# Side-chain replacements in a nanobody against a Eubacterium HEAT repeat protein

A lone arginine sits in a loop beside an otherwise helical site on the HEAT repeat domain-containing protein of Eubacterium sp. AF19-12LB. The helices present a mixture of hydrophobic and polar side chains to the binder, a 120-residue nanobody. All structures and outcomes here are computed, and none is measured.

Target sequence: MKHEKVEFTKINIYAVLYNLGRKEYFDNLVSMLNSKKYQNRNSVVNSLNDIANEDNKDMIINLLLEHKKKETAMSVIYTINDVIKEIEEMDDDDEESDE

Starting nanobody: EVQLAESGGGLVEPGGSLRLSCAASGRTDNIILMGWGRQAPGKQRELVATITLDGEKIYVDSVKGRFTISRDNAKNTVYLQMNSLKPEDTAVYYCNAARLLSPSSYPLSWGQGTQVTVSS

Backbone model:
């Protein structure tokens, strides 16, 4: 209980610190994919989406694909798939398909 | 939303000390960190010090050993004790706070800033 709350808080702190310019906290954030609780792993995946940009998006996609190979929680797998699609679409918003 | 009010800035000689305060009010539930950034003229804002909900303290390397962040848990107030001040510390200092609204939703709020000037 206390450990799970600390992990959840740390995940969000690492993401905020990354967005504040402390890029060294990326590895801390990624390491939280080792959490025993699927809710925390899901939070990491969503936080990776929030920090994604043109400079880091390929790295994030590769990390998510690699983690998906060992992920067992279906909710996390679905979130990974959704996040990868969102990140891939960051550039594609300028293209209108059937338009 | 959270409101942040800074105080304690001013003019001080090199080697001197100042203590900044920042009080959080309004929507202060679920604050997961508070801290300080600074922006010198012509430079980008940089993170100076952060204190987490668990009491961990994080500093930019240039202030380690000179600055101390602390928190009054009862008042949602964070302090920055700045010792051994150098002209390079001259900047507008901004308080910040992040609230966790939901997983992956942690908007960061900034105060209006307080000027610190270190000059002989």
């Amino acid at each position: 209980m206390k450990h799970e709350k600390v992990e959840f808080t740390k995940i969000n702190i690492y993401a905020v610190l990354y967005n504040l310019g402390r890029k060294e906290y990326f590895d801390n954030l990624v390491s939280m994919l080792n959490s025993k609780k699927y809710q925390n792993r899901n939070s990491v995946v969503n936080s990776l989406n929030d920090i994604a940009n043109e400079d880091n998006k390929d790295m994030i996609i590769n990390l998510l694909l690699e983690h998906k190979k060992k992920e067992t929680a279906m909710s996390v797998i679905y979130t990974i798939n959704d996040v990868i699609k969102e990140i891939e679409e960051m550039d594609d918003d300028d293209e209108e398909s059937d338009e | 939303e959270v409101q942040l009010a800074e105080s304690g800035g001013g003019l001080v000689e090199p080697g001197g000390s100042l203590r900044l305060s920042c009080a959080a009010s309004g929507r202060t539930d679920n604050i997961i960190l508070m801290g300080w950034g600074r922006q010198a003229p012509g430079k980008q804002r940089e993170l100076v010090a952060t204190i987490t909900l668990d009491g961990e303290k994080i500093y930019v390397d240039s202030v380690k050993g000179r600055f101390t962040i602390s928190r009054d848990n009862a008042k949602n107030t964070v302090y920055l004790q700045m010792n051994s001040l150098k002209p390079e510390d001259t900047a507008v200092y901004y308080c910040n706070a992040a609230r966790l609204l939901s997983p992956s939703s942690y908007p960061l709020s900034w105060g209006q800033g307080t000027q610190v000037t270190v000059s002989s």

Numbering runs sequentially along each chain and follows no antibody scheme. Each step makes one or two replacements in the running best and is compared with it. The first running best is the starting nanobody, which the calculation cannot place reliably on the target.

## 1. T28I

T28I leaves predicted binding essentially unchanged. This CDR1 replacement trades a small polar side chain for a hydrophobic one, but neither version has a dependable position on the target, so no contacts can be compared. T28 stays.

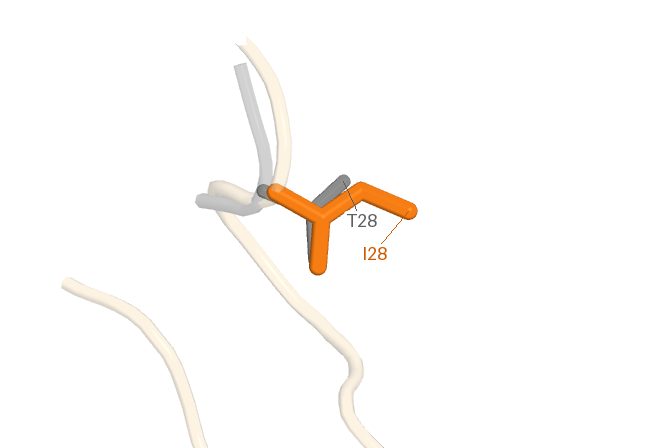
Close-up of T28I, with no target residue near enough to draw; close-ups show the old side chain in gray, the new in orange and target residues in blue. Only one of the repeated predictions is pictured each time, with dashes for its possible hydrogen bonds; the description keeps to bonds found in a majority of the models.

## 2. T52V + L108W

T52V + L108W is disfavored by the calculation. Valine removes a hydroxyl from CDR2, and tryptophan adds bulk to CDR3. The binding geometry remains uncertain, so contacts cannot explain the loss, and neither replacement is kept.

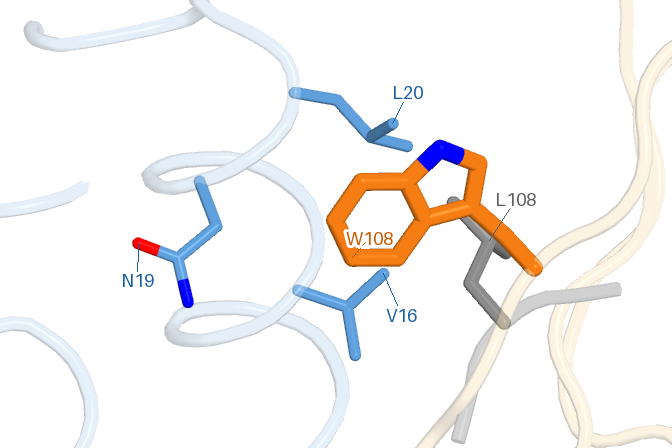
L108W with target V16, N19 and L20.

## 3. L33Y

L33Y scores below the running best. A larger aromatic side chain in CDR1 does not settle the nanobody onto the target, leaving no trustworthy contacts to interpret. Leucine is retained.

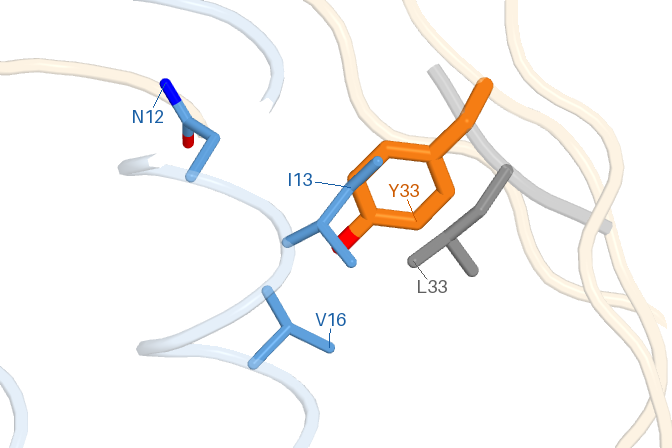
L33Y with target N12, I13 and V16.

## 4. I32L

With I32L, predicted binding is about the same. The CDR1 leucine rests against target N12, whereas the isoleucine version has no reliable placement. This contact brings no clear advantage, and the starting design remains the running best.

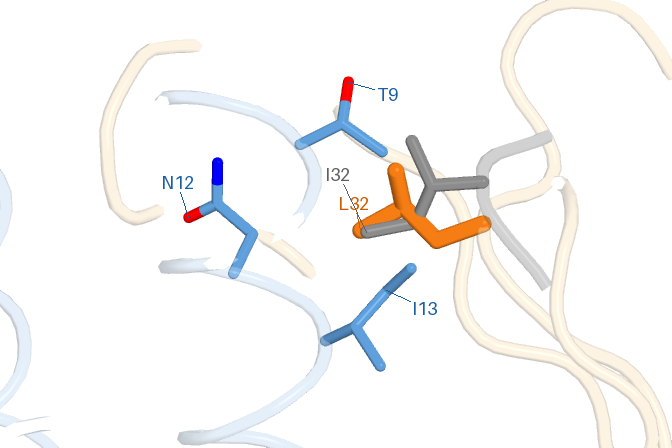
I32L with target T9, N12 and I13.

## 5. Y106S

Y106S comes out far ahead in the prediction. The previously unsettled nanobody now has a defined interface, in which the new CDR3 serine touches target N12 and forms a hydrogen bond with it. A small hydroxyl side chain suits the asparagine amide, and removing the ring may also help this loop find its place. Y106S is carried forward.

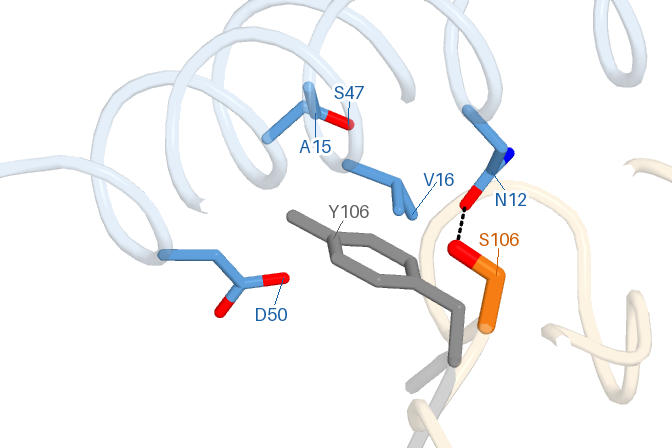
Y106S with target N12, A15, V16, S47 and D50.

## 6. I58T + L108W

Predicted binding is reduced by I58T + L108W. In CDR2, I58 lies against target L17 and R22, while threonine only grazes target R22 and Y25. In CDR3, tryptophan keeps the leucine's contact with target L20 and adds target N19.

Elsewhere, binder L33 leaves target V16, and hydrogen bonds from binder N30 to target K5 and binder E56 to target Y25 disappear. The larger ring may shift the interface, or threonine may cover the hydrophobic surface poorly. L108W has now featured in two disfavored pairs, but never alone. Both replacements are dropped.

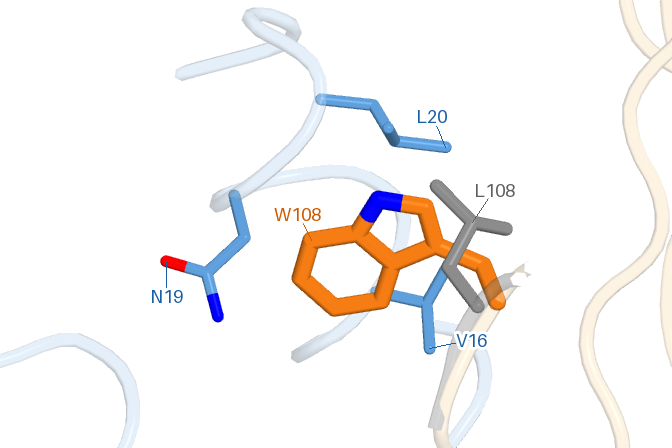
L108W with target V16, N19 and L20.

## 7. I32R

The I32R variant is predicted to bind much more weakly. Isoleucine nestles against target T9, N12 and I13, and with arginine the nanobody loses its reliable placement altogether. A long, charged side chain is probably ill suited to this close-fitting spot on the helix. I32 stays.

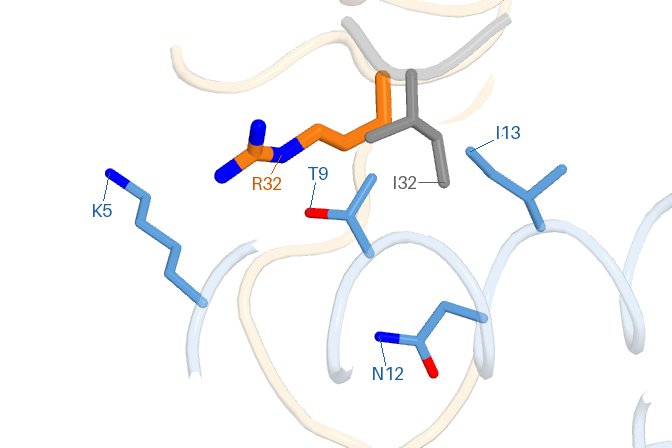
I32R with target K5, T9, N12 and I13.

## 8. S106Y + P107E

S106Y + P107E scores above the running best. Position 106 gives up the serine's contact with target N12, and the restored tyrosine lies against target V16 and forms hydrogen bonds to target N19 and D50. Its ring can cover a hydrophobic patch while its hydroxyl reaches polar partners. Neither proline nor glutamate at 107 makes a lasting target contact.

This design differs from the start only by P107E, so that replacement accounts for the gain over the start. Proline restricts the backbone and may have kept CDR3 from seating the tyrosine, which would also explain the earlier benefit of serine. The pair is carried forward.

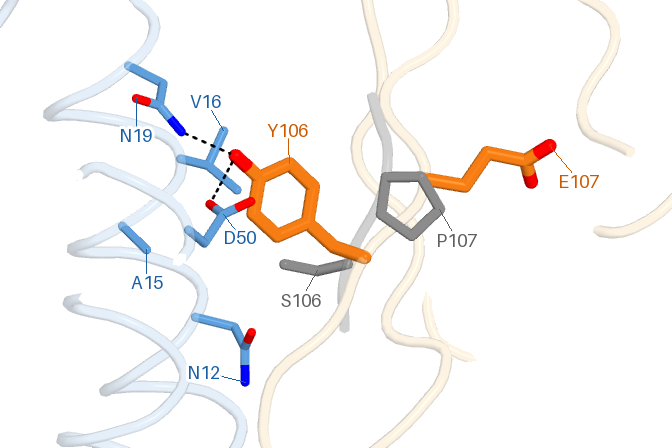
S106Y + P107E with target N12, A15, V16, N19 and D50.

## 9. P103L

P103L is strongly disfavored by the calculation. Leucine preserves this CDR3 proline's contact with target F8 and its backbone hydrogen bonds to target N12 and S43. The losses fall on its neighbors: binder S104 leaves target N46, and the backbone of binder S105 no longer bonds to target N12. The proline ring probably holds this stretch in shape, and it is retained.

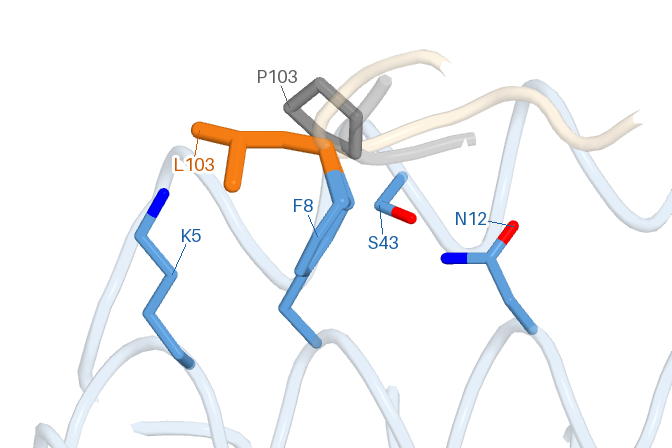
P103L with target K5, F8, N12 and S43.

## 10. I32V + S102H

I32V + S102H falls far behind in the prediction. The shorter valine keeps target I13 but loses target T9 and N12. Histidine in CDR3, like the serine before it, only brushes target N12. Binder S104 gains a hydrogen bond to the backbone of target S43, while binder S105 loses its backbone bond to target N12. Thinner packing in CDR1 and crowding in CDR3 are both plausible causes, and the pair is discarded.

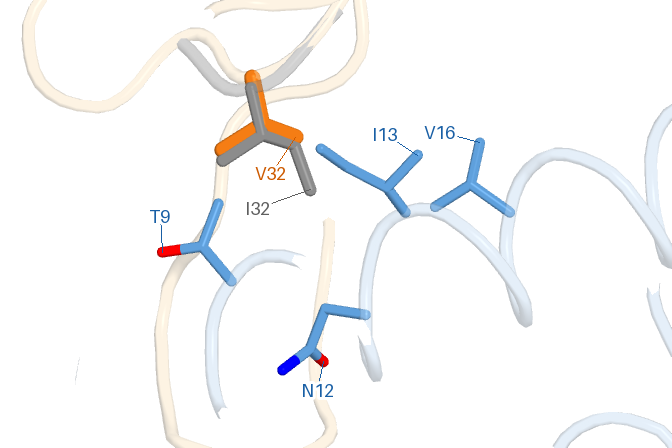
I32V with target T9, N12, I13 and V16.

## 11. T50Y

T50Y scores about level with the running best. The CDR2 threonine touches target L17, whereas tyrosine meets target L20, and binder Y106 gains contact with target N12. Trading one leucine partner for another appears to be an even exchange. T50 is kept.

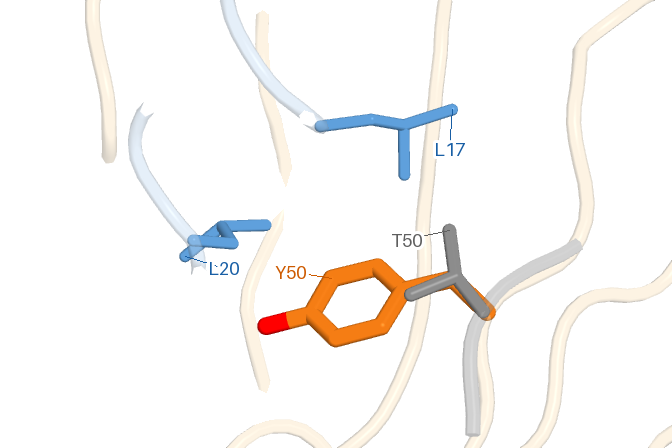
T50Y with target L17 and L20.

## 12. L53S + S102G

L53S + S102G is predicted to bind more tightly. Both positions remain marginal: residue 53 in CDR2 skims target T9 and I13 before and after, as residue 102 does target N12. The visible change is at binder S104, whose simple contact with target S43 gives way to hydrogen bonds with that residue's side chain and backbone.

Glycine may let CDR3 bend into a better fit, and serine removes a largely unused hydrophobic side chain from CDR2. Their contributions cannot be separated, and both enter the running best.

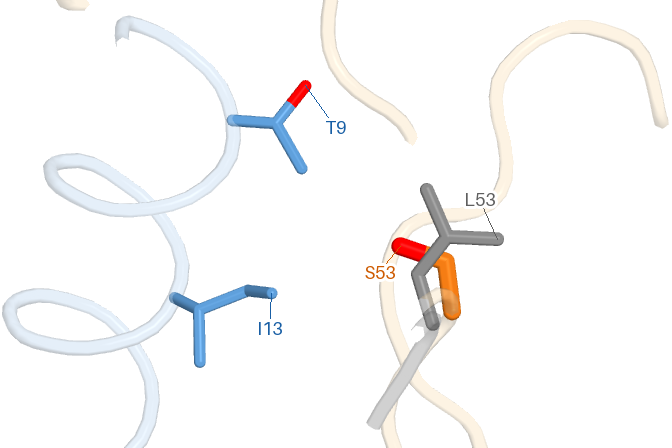
L53S with target T9 and I13.

## 13. A98F

A98F sharply reduces predicted binding. The CDR3 alanine touches target V16, and phenylalanine extends that contact to target L20. However, binder L33 and T50 both lose target L17, with L33 moving onto target I13, and binder P103 loses its backbone hydrogen bond to target N12. The ring seems to act as a wedge, gaining local contact while displacing its neighbors. Alanine stays.

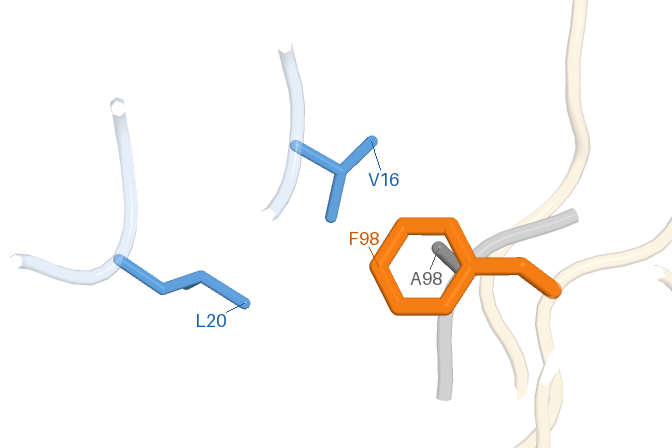
A98F with target V16 and L20.

## 14. T50I

Predicted binding is effectively unchanged by T50I. Isoleucine meets target L17 just as threonine does. Together with the tyrosine result, this suggests a tolerant position where extra hydrophobic surface earns little. The running best keeps threonine.

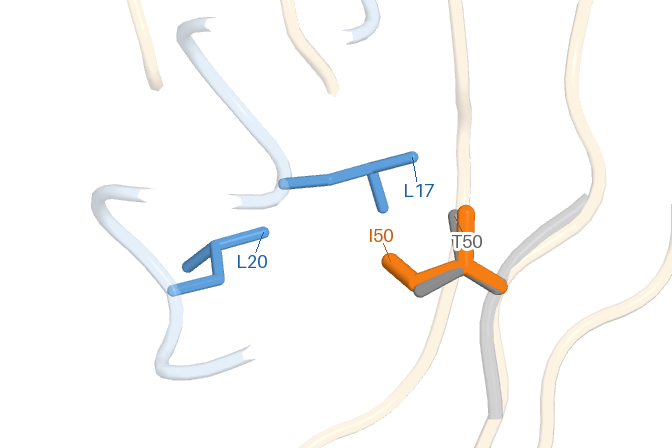
T50I with target L17 and L20.

## 15. I32A + Y106T

I32A + Y106T scores far below the running best. Alanine retains only target I13, losing target T9 and N12. Threonine touches target N12 and V16 but lacks the tyrosine's hydrogen bonds to target N19 and D50, presumably because it is too short. Since two parts of the interface shrink together, the loss cannot be assigned to either. Neither replacement is adopted.

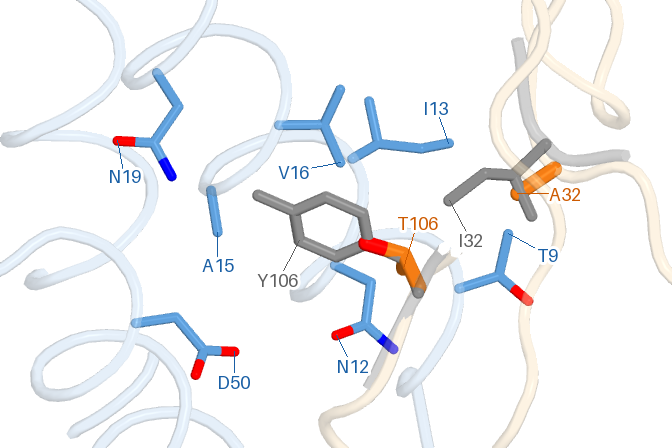
I32A + Y106T with target T9, N12, I13, A15, V16, N19 and D50.

## 16. I32M + P103I

The calculation strongly disfavors I32M + P103I. Methionine keeps target N12 and I13 but loses target T9, which binder L100 now touches. Isoleucine at 103 preserves the proline's contacts and adds packing against target S43. These modest changes do not explain so large a drop. Loss of the proline's rigidity would agree with step 9, although methionine may contribute. Both are set aside.

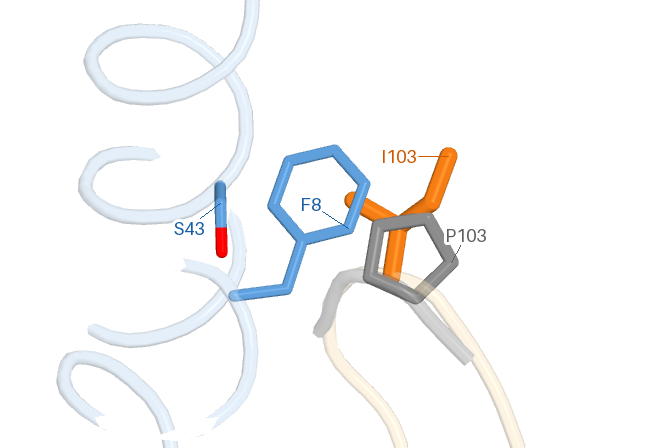
P103I with target F8 and S43.

## 17. T28I + T52L

T28I + T52L comes out neither ahead nor behind in the prediction. Position 28 has no persistent target contact with either side chain, and leucine at 52 rests against target I13 as threonine does. The added hydrophobic surface finds no new partner, and both threonines remain.

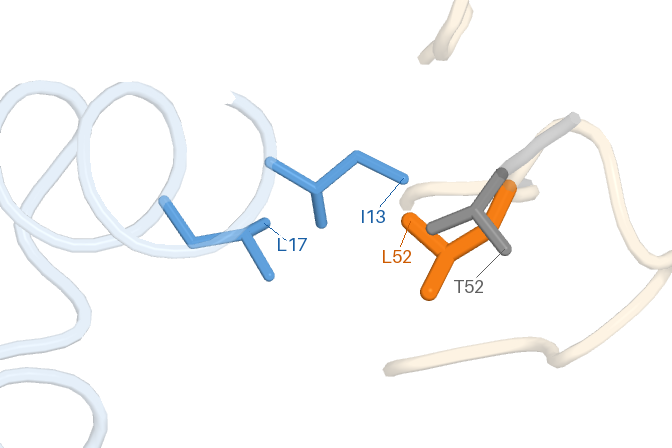
T52L with target I13 and L17.

## 18. S104T

With S104T, the nanobody is predicted to bind more weakly. Serine touches target N46 and forms hydrogen bonds to the side chain and backbone of target S43. Threonine touches both residues but loses those bonds. Its extra methyl group probably keeps the hydroxyl from taking the same orientation, so S104 is retained.

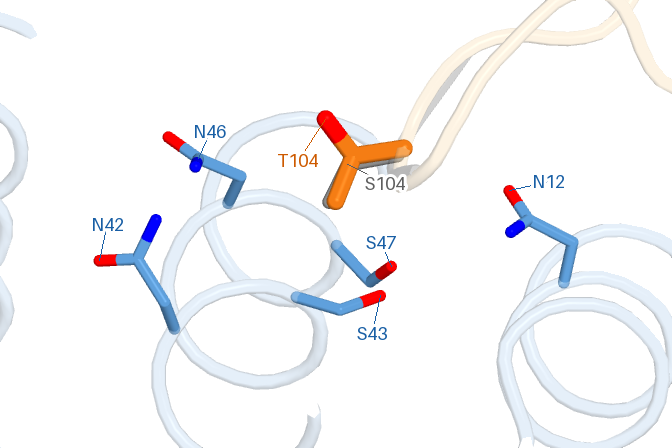
S104T with target N12, N42, S43, N46 and S47.

## 19. E107L

E107L makes no appreciable difference to predicted binding. Neither side chain holds a steady contact with the target. That a charged and a hydrophobic residue serve equally well suggests that the benefit of P107E comes from removing proline. Glutamate stays.

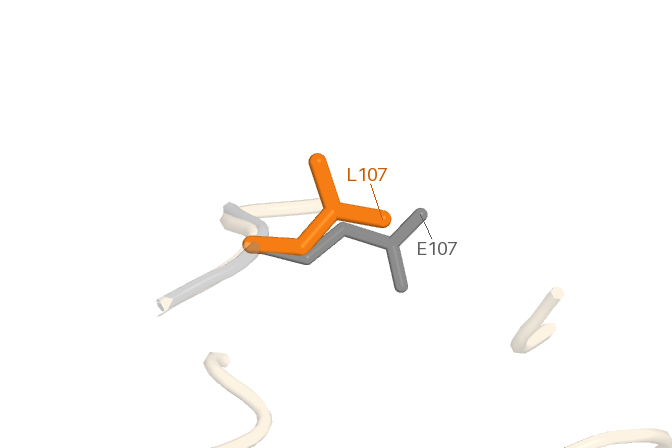
E107L, with no target residue near enough to draw.

## The best design and what the predictions favor

The best design is that of step 12, which differs from the start by L53S + S102G + P107E. It scores far above the starting nanobody, and its interface is predicted with confidence.

Final nanobody: EVQLAESGGGLVEPGGSLRLSCAASGRTDNIILMGWGRQAPGKQRELVATITSDGEKIYVDSVKGRFTISRDNAKNTVYLQMNSLKPEDTAVYYCNAARLLGPSSYELSWGQGTQVTVSS

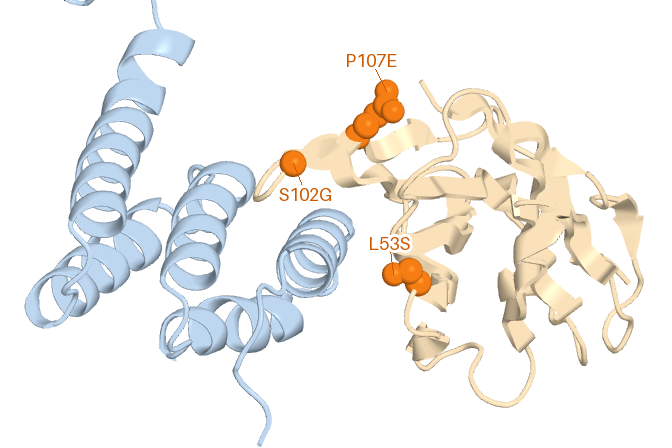
The whole final complex, with the target in pale blue, the binder in pale orange and side chains that differ from the start as orange spheres.

The predictions favor closely fitted, mostly hydrophobic side chains along the target helix running from T9 to L20. Binder I32 covers target T9, N12 and I13, binder L33 covers target V16 and L17, and the small binder A98 meets target V16. Binder T50 and I58 also touch target L17, while framework L47 and W110 cover target L20. The target's loop arginine, R22, lies against binder L47 and forms a hydrogen bond with the backbone of binder Y59.

On the polar side, the predictions favor a precisely shaped CDR3. Proline at 103 meets target F8, the backbones of binder P103 and S105 bond to target N12, and serine at 104 bonds to target S43. Tyrosine at 106 reaches target N19 and D50 in designs without proline at 107. Serine at 53 and glycine at 102 are favored as a pair, while positions 28, 50 and 107 tolerate the alternatives tried.

The calculation argues against arginine at 32, a bulky ring at 98, threonine at 104 and replacement of P103. Smaller residues at 32 and tryptophan at 108 are also suspect, though they appear only in pairs. On this target, an added contact offers little predicted benefit when it disturbs the fit of neighboring residues.